# Designing an antibody Fv against the molybdopterin synthase catalytic subunit

This site asks one binder to meet several kinds of chemistry at once: a helix lined with acidic side chains, a neighboring strand with nonpolar residues and backbone hydrogen-bonding groups, and an adjoining polar loop. Burying charged and polar groups strips them of water, a cost that partners on the binder must repay.

The target is the molybdopterin synthase catalytic subunit from Fulvivirga, or possibly one domain of it. All structures and binding effects here are computed predictions, and none of these binders has been made or assayed.

Target sequence: MIKITELPLSPEDVMSTVYDNDAGAVNVYVGTAKVYNQDKKVVRLEYEVDIDQAIEVIEKIIEEMKDKWPVHHVTIHHRSGVLTLGEVEVVIAVSAIEAKESFAACEYAVEALRKADVIKKNEIYAEGEELHK

Starting Fv: VH: EVQLVESGPSLVKPSQTLSLTCSVTGDSITRGYWNWIRKFPGNKLEFMGYIRYSGRTYYKPSLKSRISITRDTSKNQYFLQLNSVTAEDTATYYCARTGAINGILSHAMDYWGQGTSVTVSS VL: DIQMTQTTSSLSASLGDGITISCRASQDFTKGVNWYQQKPDGTVKLLIYYDDLLASGVPSRFSGSGSGTDYSLTISNLEQEDIATYFCQQSRDLPFTFGGGTKLEIK

Backbone model:
């Protein structure tokens, strides 16, 4: 299950989609929008995405996860459009027979999604792009 | 607009192979999932399997020994072969797409062909 | 396999009425029920996906609801074009499975 949406994400909803009577473990990763580093305040995040391309890439990541580990269900929801700080940017939920596989698969998905860079994140700073000058 | 059109024989003899073609326009079969479904007399629908963007397939276990789903990406077509047919394989056969709908990939089948009726009879 | 059961095989209703078609899953799960309309000419359309989301171009008089094992499709303000057979389907677990269908007739 894959969802890319401009609407707020619900980690609880995502987690509920991966329950399975045969699953012994569920792992959930919740990525949230950071406020800033020490020198720059992030006012908002803007995500640019080709939805069809992003879904194709995420689906390939899920396929790789299922090839590497005996996972039951994988759901990935990602925000698009405009986020305010502290909002949830991504939720990844994985169910598996054993806890070890759910941890490994979930970590793989986090790293693979970051490397794929199919959803472009733009941080908007107070007073424009050169606040830290 | 995405369109799917099934084609193939309407009559197949028992023990022969049923071969059907789905011709797709308005989308590339190198994206999403491309399904085969059949409807038996009496309105029972059965999901048979799919071929996905990577060329990998899934087959319903009860059919796995007899079914093959393949594609020709240059023609934007995908195919069903069902071996060793019997009268129980008499059905209307549909091809259908699974794609993202409003940014959601939930495996719902959003476009279907009109179906092609196949009778298995001597 | 998850079995989907539509206990009502046919319904009759009048134009302008509302109806509800029920579908029950053999296992408790969340998110993954879809609804299809098959017209008498054989054409099939997706109406509702992911339990309650309206497919593109589908009138808002169609709605889906449910959780756990119990799911339903509601059609309000019935029109002549709604004469069809309606199928629920689960797409959460492979193999995907369909309900037996509910045929709607307009008096």
């Amino acid at each position: 299950m894959i969802k890319i949406t401009e609407l707020p994400l619900s980690p609880e909803d995502v987690m509920s989609t991966v329950y399975d009577n045969d699953a012994g473990a569920v792992n959930v990763y919740v990525g949230t929008a950071k406020v800033y580093n020490q020198d720059k305040k992030v006012v908002r995040l803007e995500y640019e995405v080709d939805i069809d391309q992003a879904i194709e890439v995420i689906e390939k990541i899920i396929e790789e996860m299922k090839d590497k580990w005996p996972v039951h269900h994988v759901t990935i929801h990602h925000r698009s459009g405009v986020l305010t700080l502290g909002e949830v940017e991504v939720v990844i939920a994985v169910s598996a027979i054993e806890a070890k596989e759910s941890f490994a698969a979930c970590e793989y998905a986090v790293e693979a999604l970051r490397k794929a860079d199919v959803i472009k994140k733009n941080e908007i700073y107070a007073e424009g792009e050169e606040l830290h000058k | 607009e995405v369109q799917l059109v099934e084609s193939g024989p309407s009559l197949v003899k028992p023990s022969q192979t049923l071969s059907l073609t789905c011709s797709v326009t308005g989308d590339s079969i190198t994206r999403g999932y491309w399904n085969w479904i059949r409807k038996f007399p009496g309105n029972k629908l059965e999901f048979m399997g799919y071929i996905r963007y990577s060329g990998r397939t899934y087959y319903k276990p009860s059919l796995k020994s007899r079914i093959s789903i393949t594609r020709d990406t240059s023609k934007n077509q995908y195919f069903l072969q069902l071996n060793s047919v019997t009268a129980e394989d008499t059905a209307t056969y549909y091809c259908a797409r699974t794609g993202a709908i409003n940014g959601i990939l939930s495996h719902a089948m959003d476009y279907w062909g009109q179906g092609t009726s196949v009778t298995v009879s001597s | 396999d998850i079995q989907m059961t539509q206990t009502t095989s046919s319904l009759s209703a009048s134009l302008g009425d509302g109806i509800t078609i029920s579908c029950r899953a053999s296992q408790d799960f969340t998110k993954g029920v879809n609804w299809y309309q098959q017209k008498p000419d054989g054409t099939v359309k997706l109406l509702i996906y992911y339990d309650d989301l309206l497919a593109s171009g589908v009138p808002s008089r169609f709605s889906g609801s449910g959780s756990g094992t119990d799911y339903s499709l509601t059609i309000s303000n019935l029109e002549q074009e709604d004469i069809a057979t309606y199928f629920c389907q689960q797409s959460r677990d492979l193999p995907f499975t369909f309900g037996g269908g509910t045929k709607l007739e307009i008096k």

Residues are numbered sequentially along each chain, not by an antibody scheme. Binder residues are marked heavy-chain or light-chain. In each round, a script mutates the parent sequence, meaning the best design so far, and the variant is compared with it.

## Heavy-chain Y53F

Heavy-chain Tyr53, in CDR-H2, lies against target Glu59 and Lys60 and hydrogen-bonds to the Lys60 backbone and to Glu63. The Y53F variant's predicted affinity rises above the parent's, and it becomes the parent sequence.

Phenylalanine gives up the hydrogen bonds but rests against all three target residues, while heavy-chain Ser54 gains a hydrogen bond to Glu63. The ring appears to matter more than its hydroxyl, perhaps because it covers the nonpolar stems of these charged side chains.

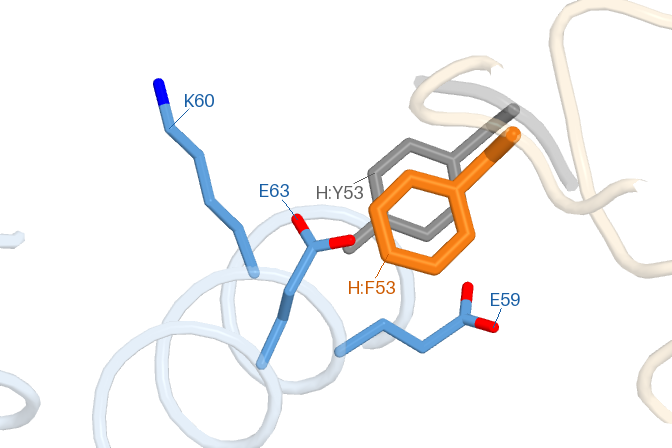
Heavy-chain Y53F beside target Glu59, Lys60 and Glu63, with the old side chain gray, the new one orange and target residues blue. The close-ups each come from a single predicted structure, whose polar contacts are dashed; a bond that most other predictions lack is treated as absent in the text.

## Heavy-chain S54F+G103D

Heavy-chain Ser54 hydrogen-bonds to target Glu63, and heavy-chain Gly103, in CDR-H3, makes a backbone-to-backbone hydrogen bond with target Ile4. Modelled binding deteriorates sharply after S54F+G103D, and the parent is kept.

The variant cannot be placed reliably on the target. Phenylalanine removes a hydrogen-bonding group, and aspartate would bring bulk and charge near the target's isoleucines. Either could be responsible.

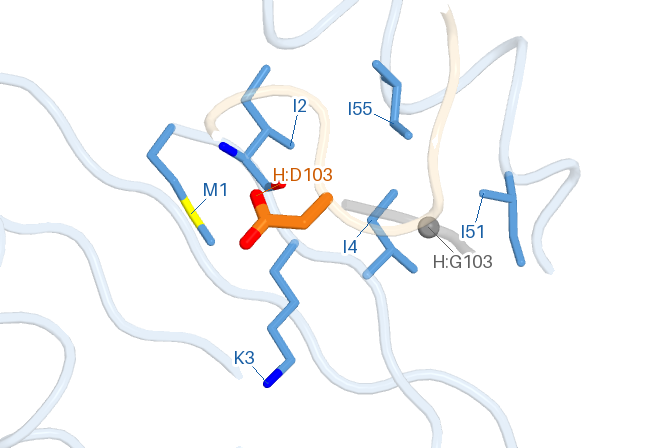
Heavy-chain G103D overlaid on the parent's pose, with target Met1, Ile2, Lys3, Ile4, Ile51 and Ile55.

## Heavy-chain T98I

Heavy-chain Thr98, at the base of CDR-H3, makes no consistent contact with the target. With T98I, predicted binding comes out stronger than for the parent, and the mutation is carried forward.

Isoleucine has no lasting target contact either, so the contacts do not explain the gain. It may help support the loop's shape from within the antibody.

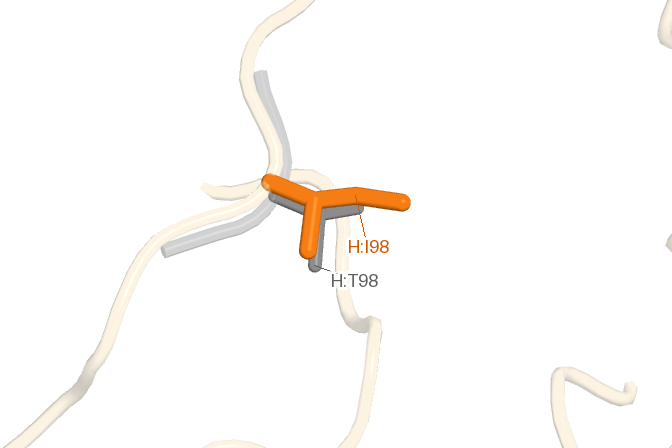
Heavy-chain T98I, with no target residue near enough to be drawn.

## Heavy-chain R31M

Heavy-chain Arg31, in CDR-H1, lies against target Glu56 in the parent and forms a salt bridge with it. The R31M variant's computed affinity sinks far below the parent's, and the mutation is dropped.

Methionine only grazes target Asp52 and Glu56, and light-chain Arg92 loses a hydrogen bond to target His73. A long, neutral side chain probably cannot replace a positive charge beside these acids.

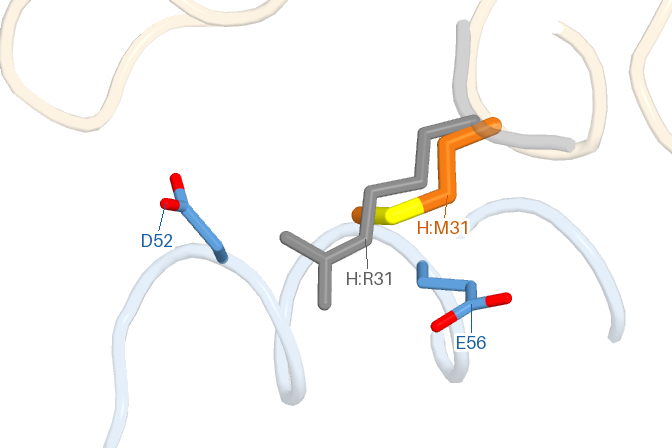
Heavy-chain R31M with target Asp52 and Glu56.

## Heavy-chain R52N+R56K

Heavy-chain Arg52 and Arg56, both in CDR-H2, lie against target Glu63. Arg52 forms a salt bridge with it, and Arg56 forms one with target Asp67. Predicted binding improves after R52N+R56K, and this variant becomes the parent sequence.

Asn52 hydrogen-bonds to Glu63, while Lys56 keeps both the Glu63 contact and the Asp67 salt bridge. The gain comes despite lost hydrogen bonds from heavy-chain Tyr33 to target Glu59 and from light-chain Arg92 to target His73. Two arginines may crowd this spot, but neither mutation can be credited alone.

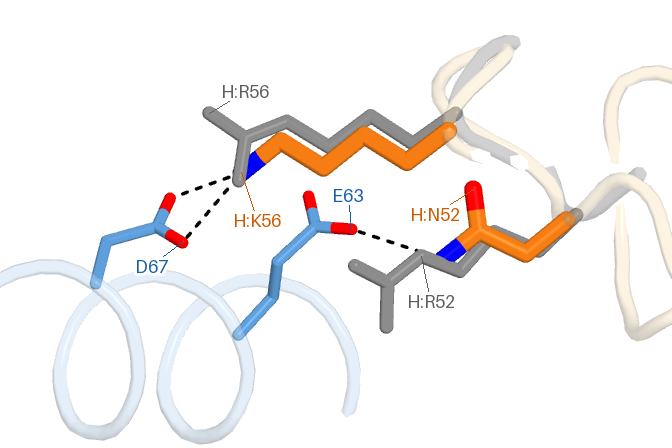
Heavy-chain R52N+R56K with target Glu63 and Asp67.

## Heavy-chain Y33F+S54P

Heavy-chain Tyr33, in CDR-H1, now only brushes target Glu59, while heavy-chain Ser54 still hydrogen-bonds to Glu63. With Y33F+S54P, modelled binding comes out weaker than for the parent, which stays in place.

Phe33 settles against Glu59, and heavy-chain Arg31 gains a salt bridge to target Asp52. However, Pro54 makes only slight contact with Glu63, and heavy-chain Phe53 and Lys56 no longer rest against that residue. A loosened hold on Glu63 is a plausible cause, though the two mutations are not separated.

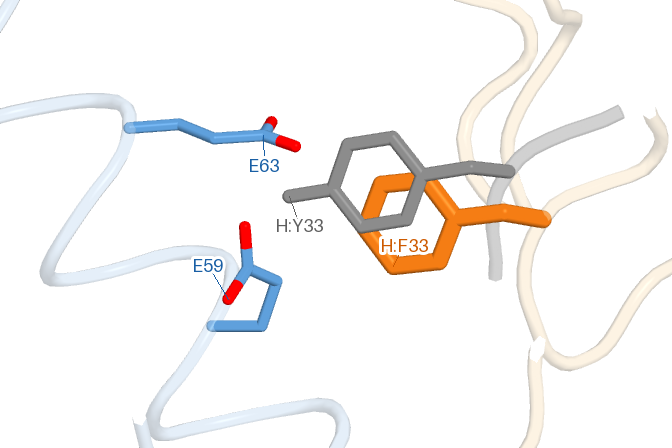
Heavy-chain Y33F with target Glu59 and Glu63.

## Heavy-chain G103I

Heavy-chain Gly103 meets the target through its backbone hydrogen bond with Ile4. The G103I variant's predicted affinity falls far below the parent's, and the mutation is discarded.

No dependable bound arrangement emerges. Isoleucine matches the nonpolar surroundings, so the likely trouble is shape: there may be no room for a side chain, or the loop may need a backbone conformation that favors glycine.

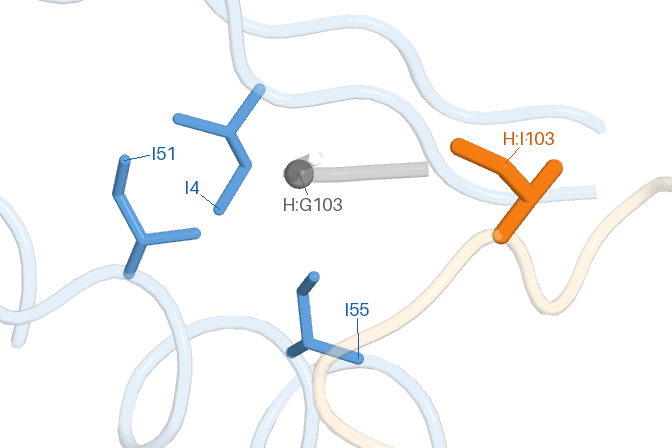
Heavy-chain G103I superimposed on the parent's pose, with target Ile4, Ile51 and Ile55.

## Light-chain D93E

Light-chain Asp93, in CDR-L3, hydrogen-bonds to target His73 and sits near the like charge of target Asp20. Computed binding remains comparable after D93E, and the parent is retained.

Glutamate loses the His73 hydrogen bond and stays close to Asp20. That bond probably contributes little, and swapping one acid for another leaves any repulsion unresolved.

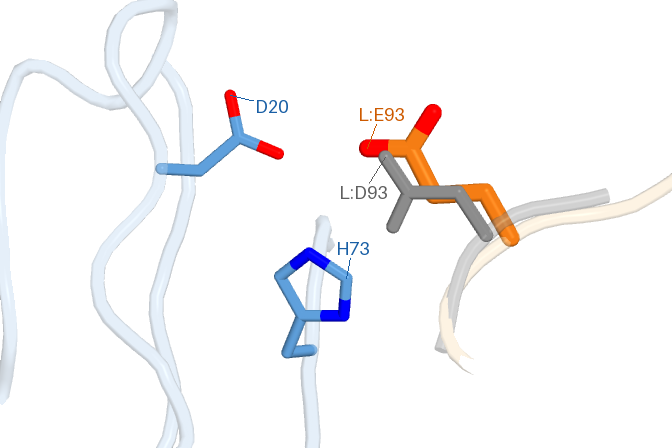
Light-chain D93E with target Asp20 and His73.

## Heavy-chain N52E+I104L

Heavy-chain Asn52 hydrogen-bonds to target Glu63, and heavy-chain Ile104, in CDR-H3, rests against target Lys3. With N52E+I104L, predicted binding comes out much weaker than for the parent, and neither mutation is kept.

Glu52 puts a negative charge next to Glu63, while Leu104 contacts target Met1 as well as Lys3. The binder shifts on the target, and light-chain Asp93 loses its hydrogen bond to His73. Charge repulsion is the likelier cause, although the leucine is not tested alone.

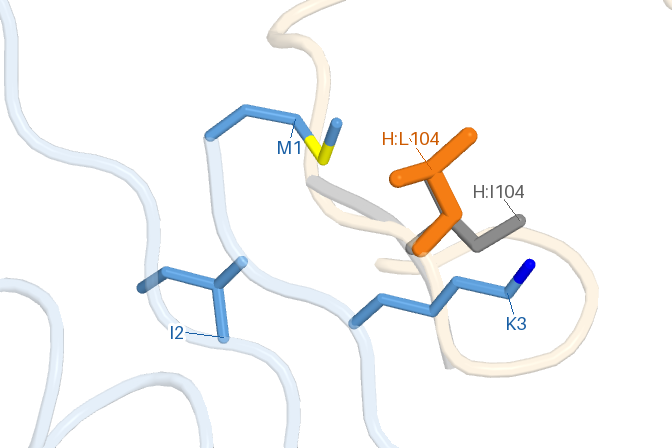
Heavy-chain I104L with target Met1, Ile2 and Lys3.

## Heavy-chain R31K

In the parent, heavy-chain Arg31 still contacts target Glu56 and pairs with its charge. The R31K variant's modelled affinity stays about level with the parent's, so arginine remains.

Lysine reproduces both the contact and the salt bridge. Taken with R31M, this suggests that the position needs a positive charge and that either basic residue can supply it.

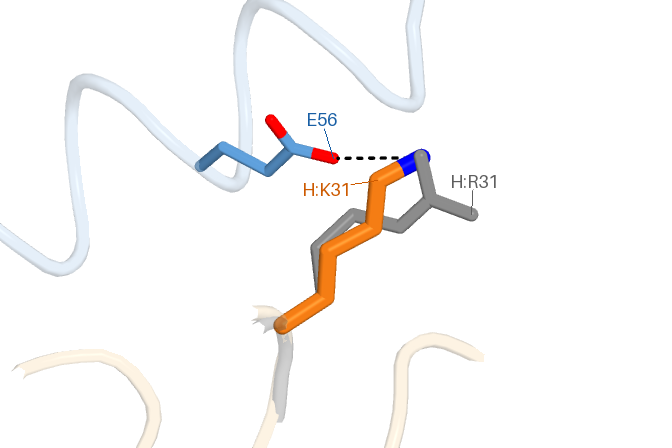
Heavy-chain R31K with target Glu56.

## Heavy-chain Y33K+L105S

Heavy-chain Tyr33 lightly touches target Glu59. Heavy-chain Leu105, in CDR-H3, makes a backbone-to-backbone hydrogen bond with target Ile2 and nestles against Ile2, Ile55 and Glu59. Predicted binding deteriorates greatly after Y33K+L105S, and the parent is unchanged.

Lys33 finds no steady partner despite the nearby acids. Ser105 keeps the backbone bond and the Ile2 contact and hydrogen-bonds to Glu59, but it no longer packs against Ile55 or Glu59. Light-chain Asp93 also loses its bond to His73. Reduced nonpolar contact probably costs binding, though the lysine may contribute too.

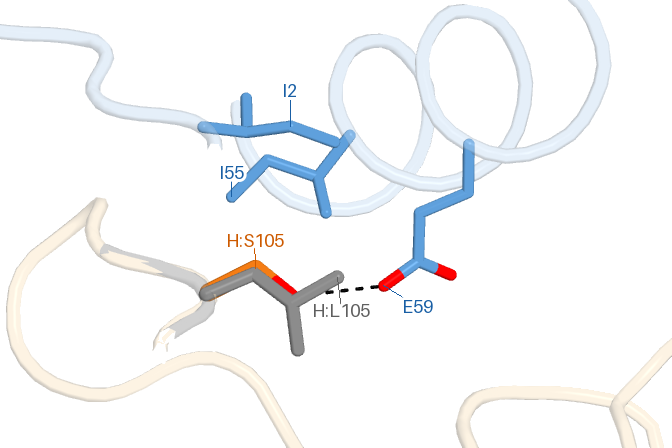
Heavy-chain L105S with target Ile2, Ile55 and Glu59.

## Heavy-chain L105D

Heavy-chain Leu105 spans the target's strand and helix, touching Ile2 on one and Ile55 and Glu59 on the other. With L105D, computed binding comes out far weaker than for the parent, and leucine stays.

The variant has no trustworthy position on the target. Aspartate would bury a charge between two isoleucines and next to a glutamate, likely combining a desolvation cost with repulsion.

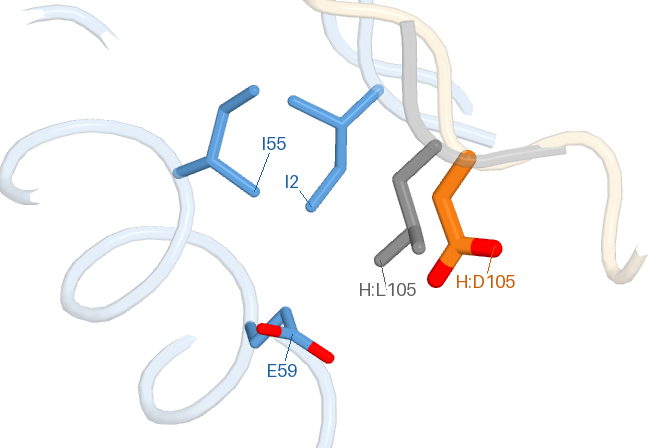
Heavy-chain L105D laid onto the parent's pose, with target Ile2, Ile55 and Glu59.

## Heavy-chain F53Y+L105F

Heavy-chain Phe53 covers target Glu59, Lys60 and Glu63, while heavy-chain Leu105 contacts target Ile2, Ile55 and Glu59. The F53Y+L105F variant's predicted affinity drops below the parent's, and the pair is set aside.

Phe105 keeps all of leucine's contacts, and heavy-chain Tyr33 gains packing against Glu59 and hydrogen bonds to Glu59 and Glu63. However, Tyr53 no longer rests against Glu63, and heavy-chain Asn52, Ser54 and Lys56 lose their interactions with it. The decline fits the earlier preference for phenylalanine at heavy-chain position 53, leaving the effect of L105F itself uncertain.

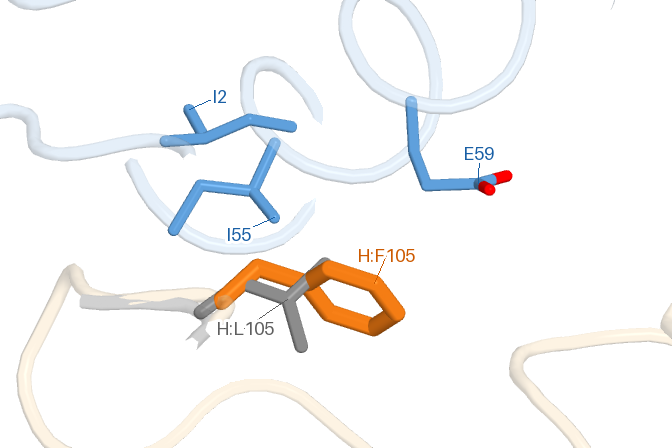
Heavy-chain L105F with target Ile2, Ile55 and Glu59.

## Heavy-chain N52K

Heavy-chain Asn52 offers target Glu63 a neutral hydrogen-bonding partner. Modelled binding remains comparable after N52K, and asparagine is retained.

Lysine lies against Glu63 and forms a salt bridge with it. The added attraction may be offset by the cost of desolvating and immobilizing a long, charged side chain.

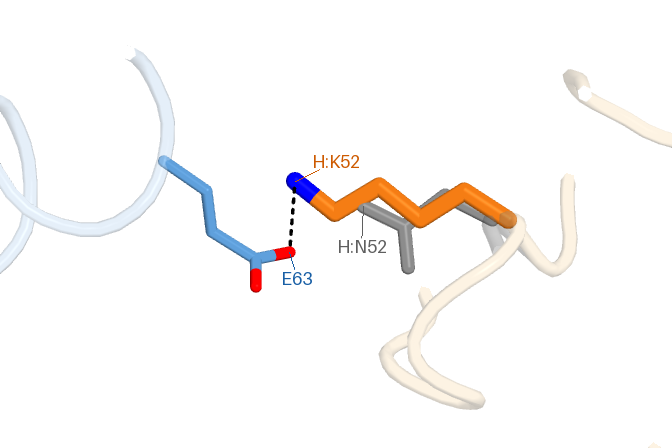
Heavy-chain N52K with target Glu63.

## Heavy-chain G103P

Heavy-chain Gly103 pairs its backbone with that of target Ile4. With G103P, predicted binding comes out far weaker than for the parent, which is kept.

The variant cannot be positioned with confidence. Proline adds bulk, restricts the backbone and has no amide hydrogen, any of which could disrupt pairing with the strand. Together with the aspartate and isoleucine variants, this points to a need for glycine's small size or flexibility.

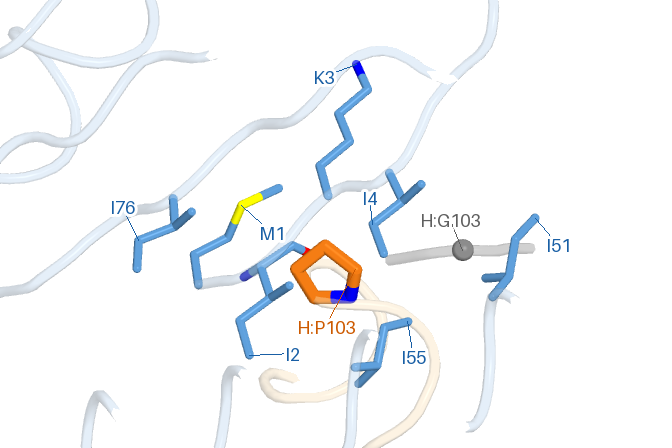
Heavy-chain G103P overlaid on the parent's pose, with target Met1, Ile2, Lys3, Ile4, Ile51, Ile55 and Ile76.

## The resulting design

The best design overall carries heavy-chain R52N+Y53F+R56K+T98I. It is predicted to bind far better than the starting Fv, and its interface is modelled with confidence.

Final Fv: VH: EVQLVESGPSLVKPSQTLSLTCSVTGDSITRGYWNWIRKFPGNKLEFMGYINFSGKTYYKPSLKSRISITRDTSKNQYFLQLNSVTAEDTATYYCARIGAINGILSHAMDYWGQGTSVTVSS VL: DIQMTQTTSSLSASLGDGITISCRASQDFTKGVNWYQQKPDGTVKLLIYYDDLLASGVPSRFSGSGSGTDYSLTISNLEQEDIATYFCQQSRDLPFTFGGGTKLEIK

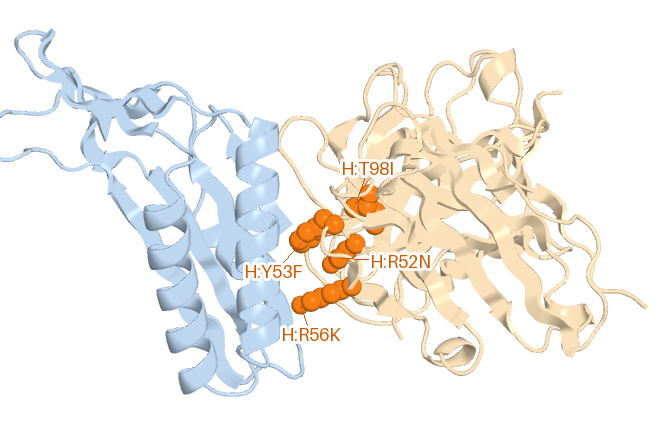
The whole final complex, with the target pale blue, the binder pale orange and side chains that differ from the start as orange spheres.

## What this target wants from a binder

At the target strand, the predictions favor a CDR-H3 that pairs its backbone with Ile2 and Ile4. This calls for glycine at heavy-chain position 103 and a sizeable nonpolar side chain, such as leucine, at 105 to reach target Ile55. Behind the interface, isoleucine is favored over threonine at heavy-chain position 98.

Along the acidic helix, they favor arginine or lysine at heavy-chain position 31 for target Glu56, and a basic residue at 56 for target Asp67. Target Glu63 is best served by a cluster of heavy-chain residues: asparagine or lysine at 52, phenylalanine at 53 and serine at 54. An extra salt bridge or hydrogen bond does not by itself improve predicted binding.

The light chain completes the interface, with Tyr50 against target Met1 and with Thr30 and Arg92 bonding to the target backbone at Ser16, Thr17 and Tyr19. These positions are not varied here, while light-chain position 93 accepts either acid.

The predictions argue against replacing heavy-chain Gly103, removing the charge at heavy-chain position 31, or placing an acid at heavy-chain position 105. On the weaker evidence of paired mutations, they also disfavor an acid at heavy-chain position 52, a small polar residue at 105, and loss of the serine at 54.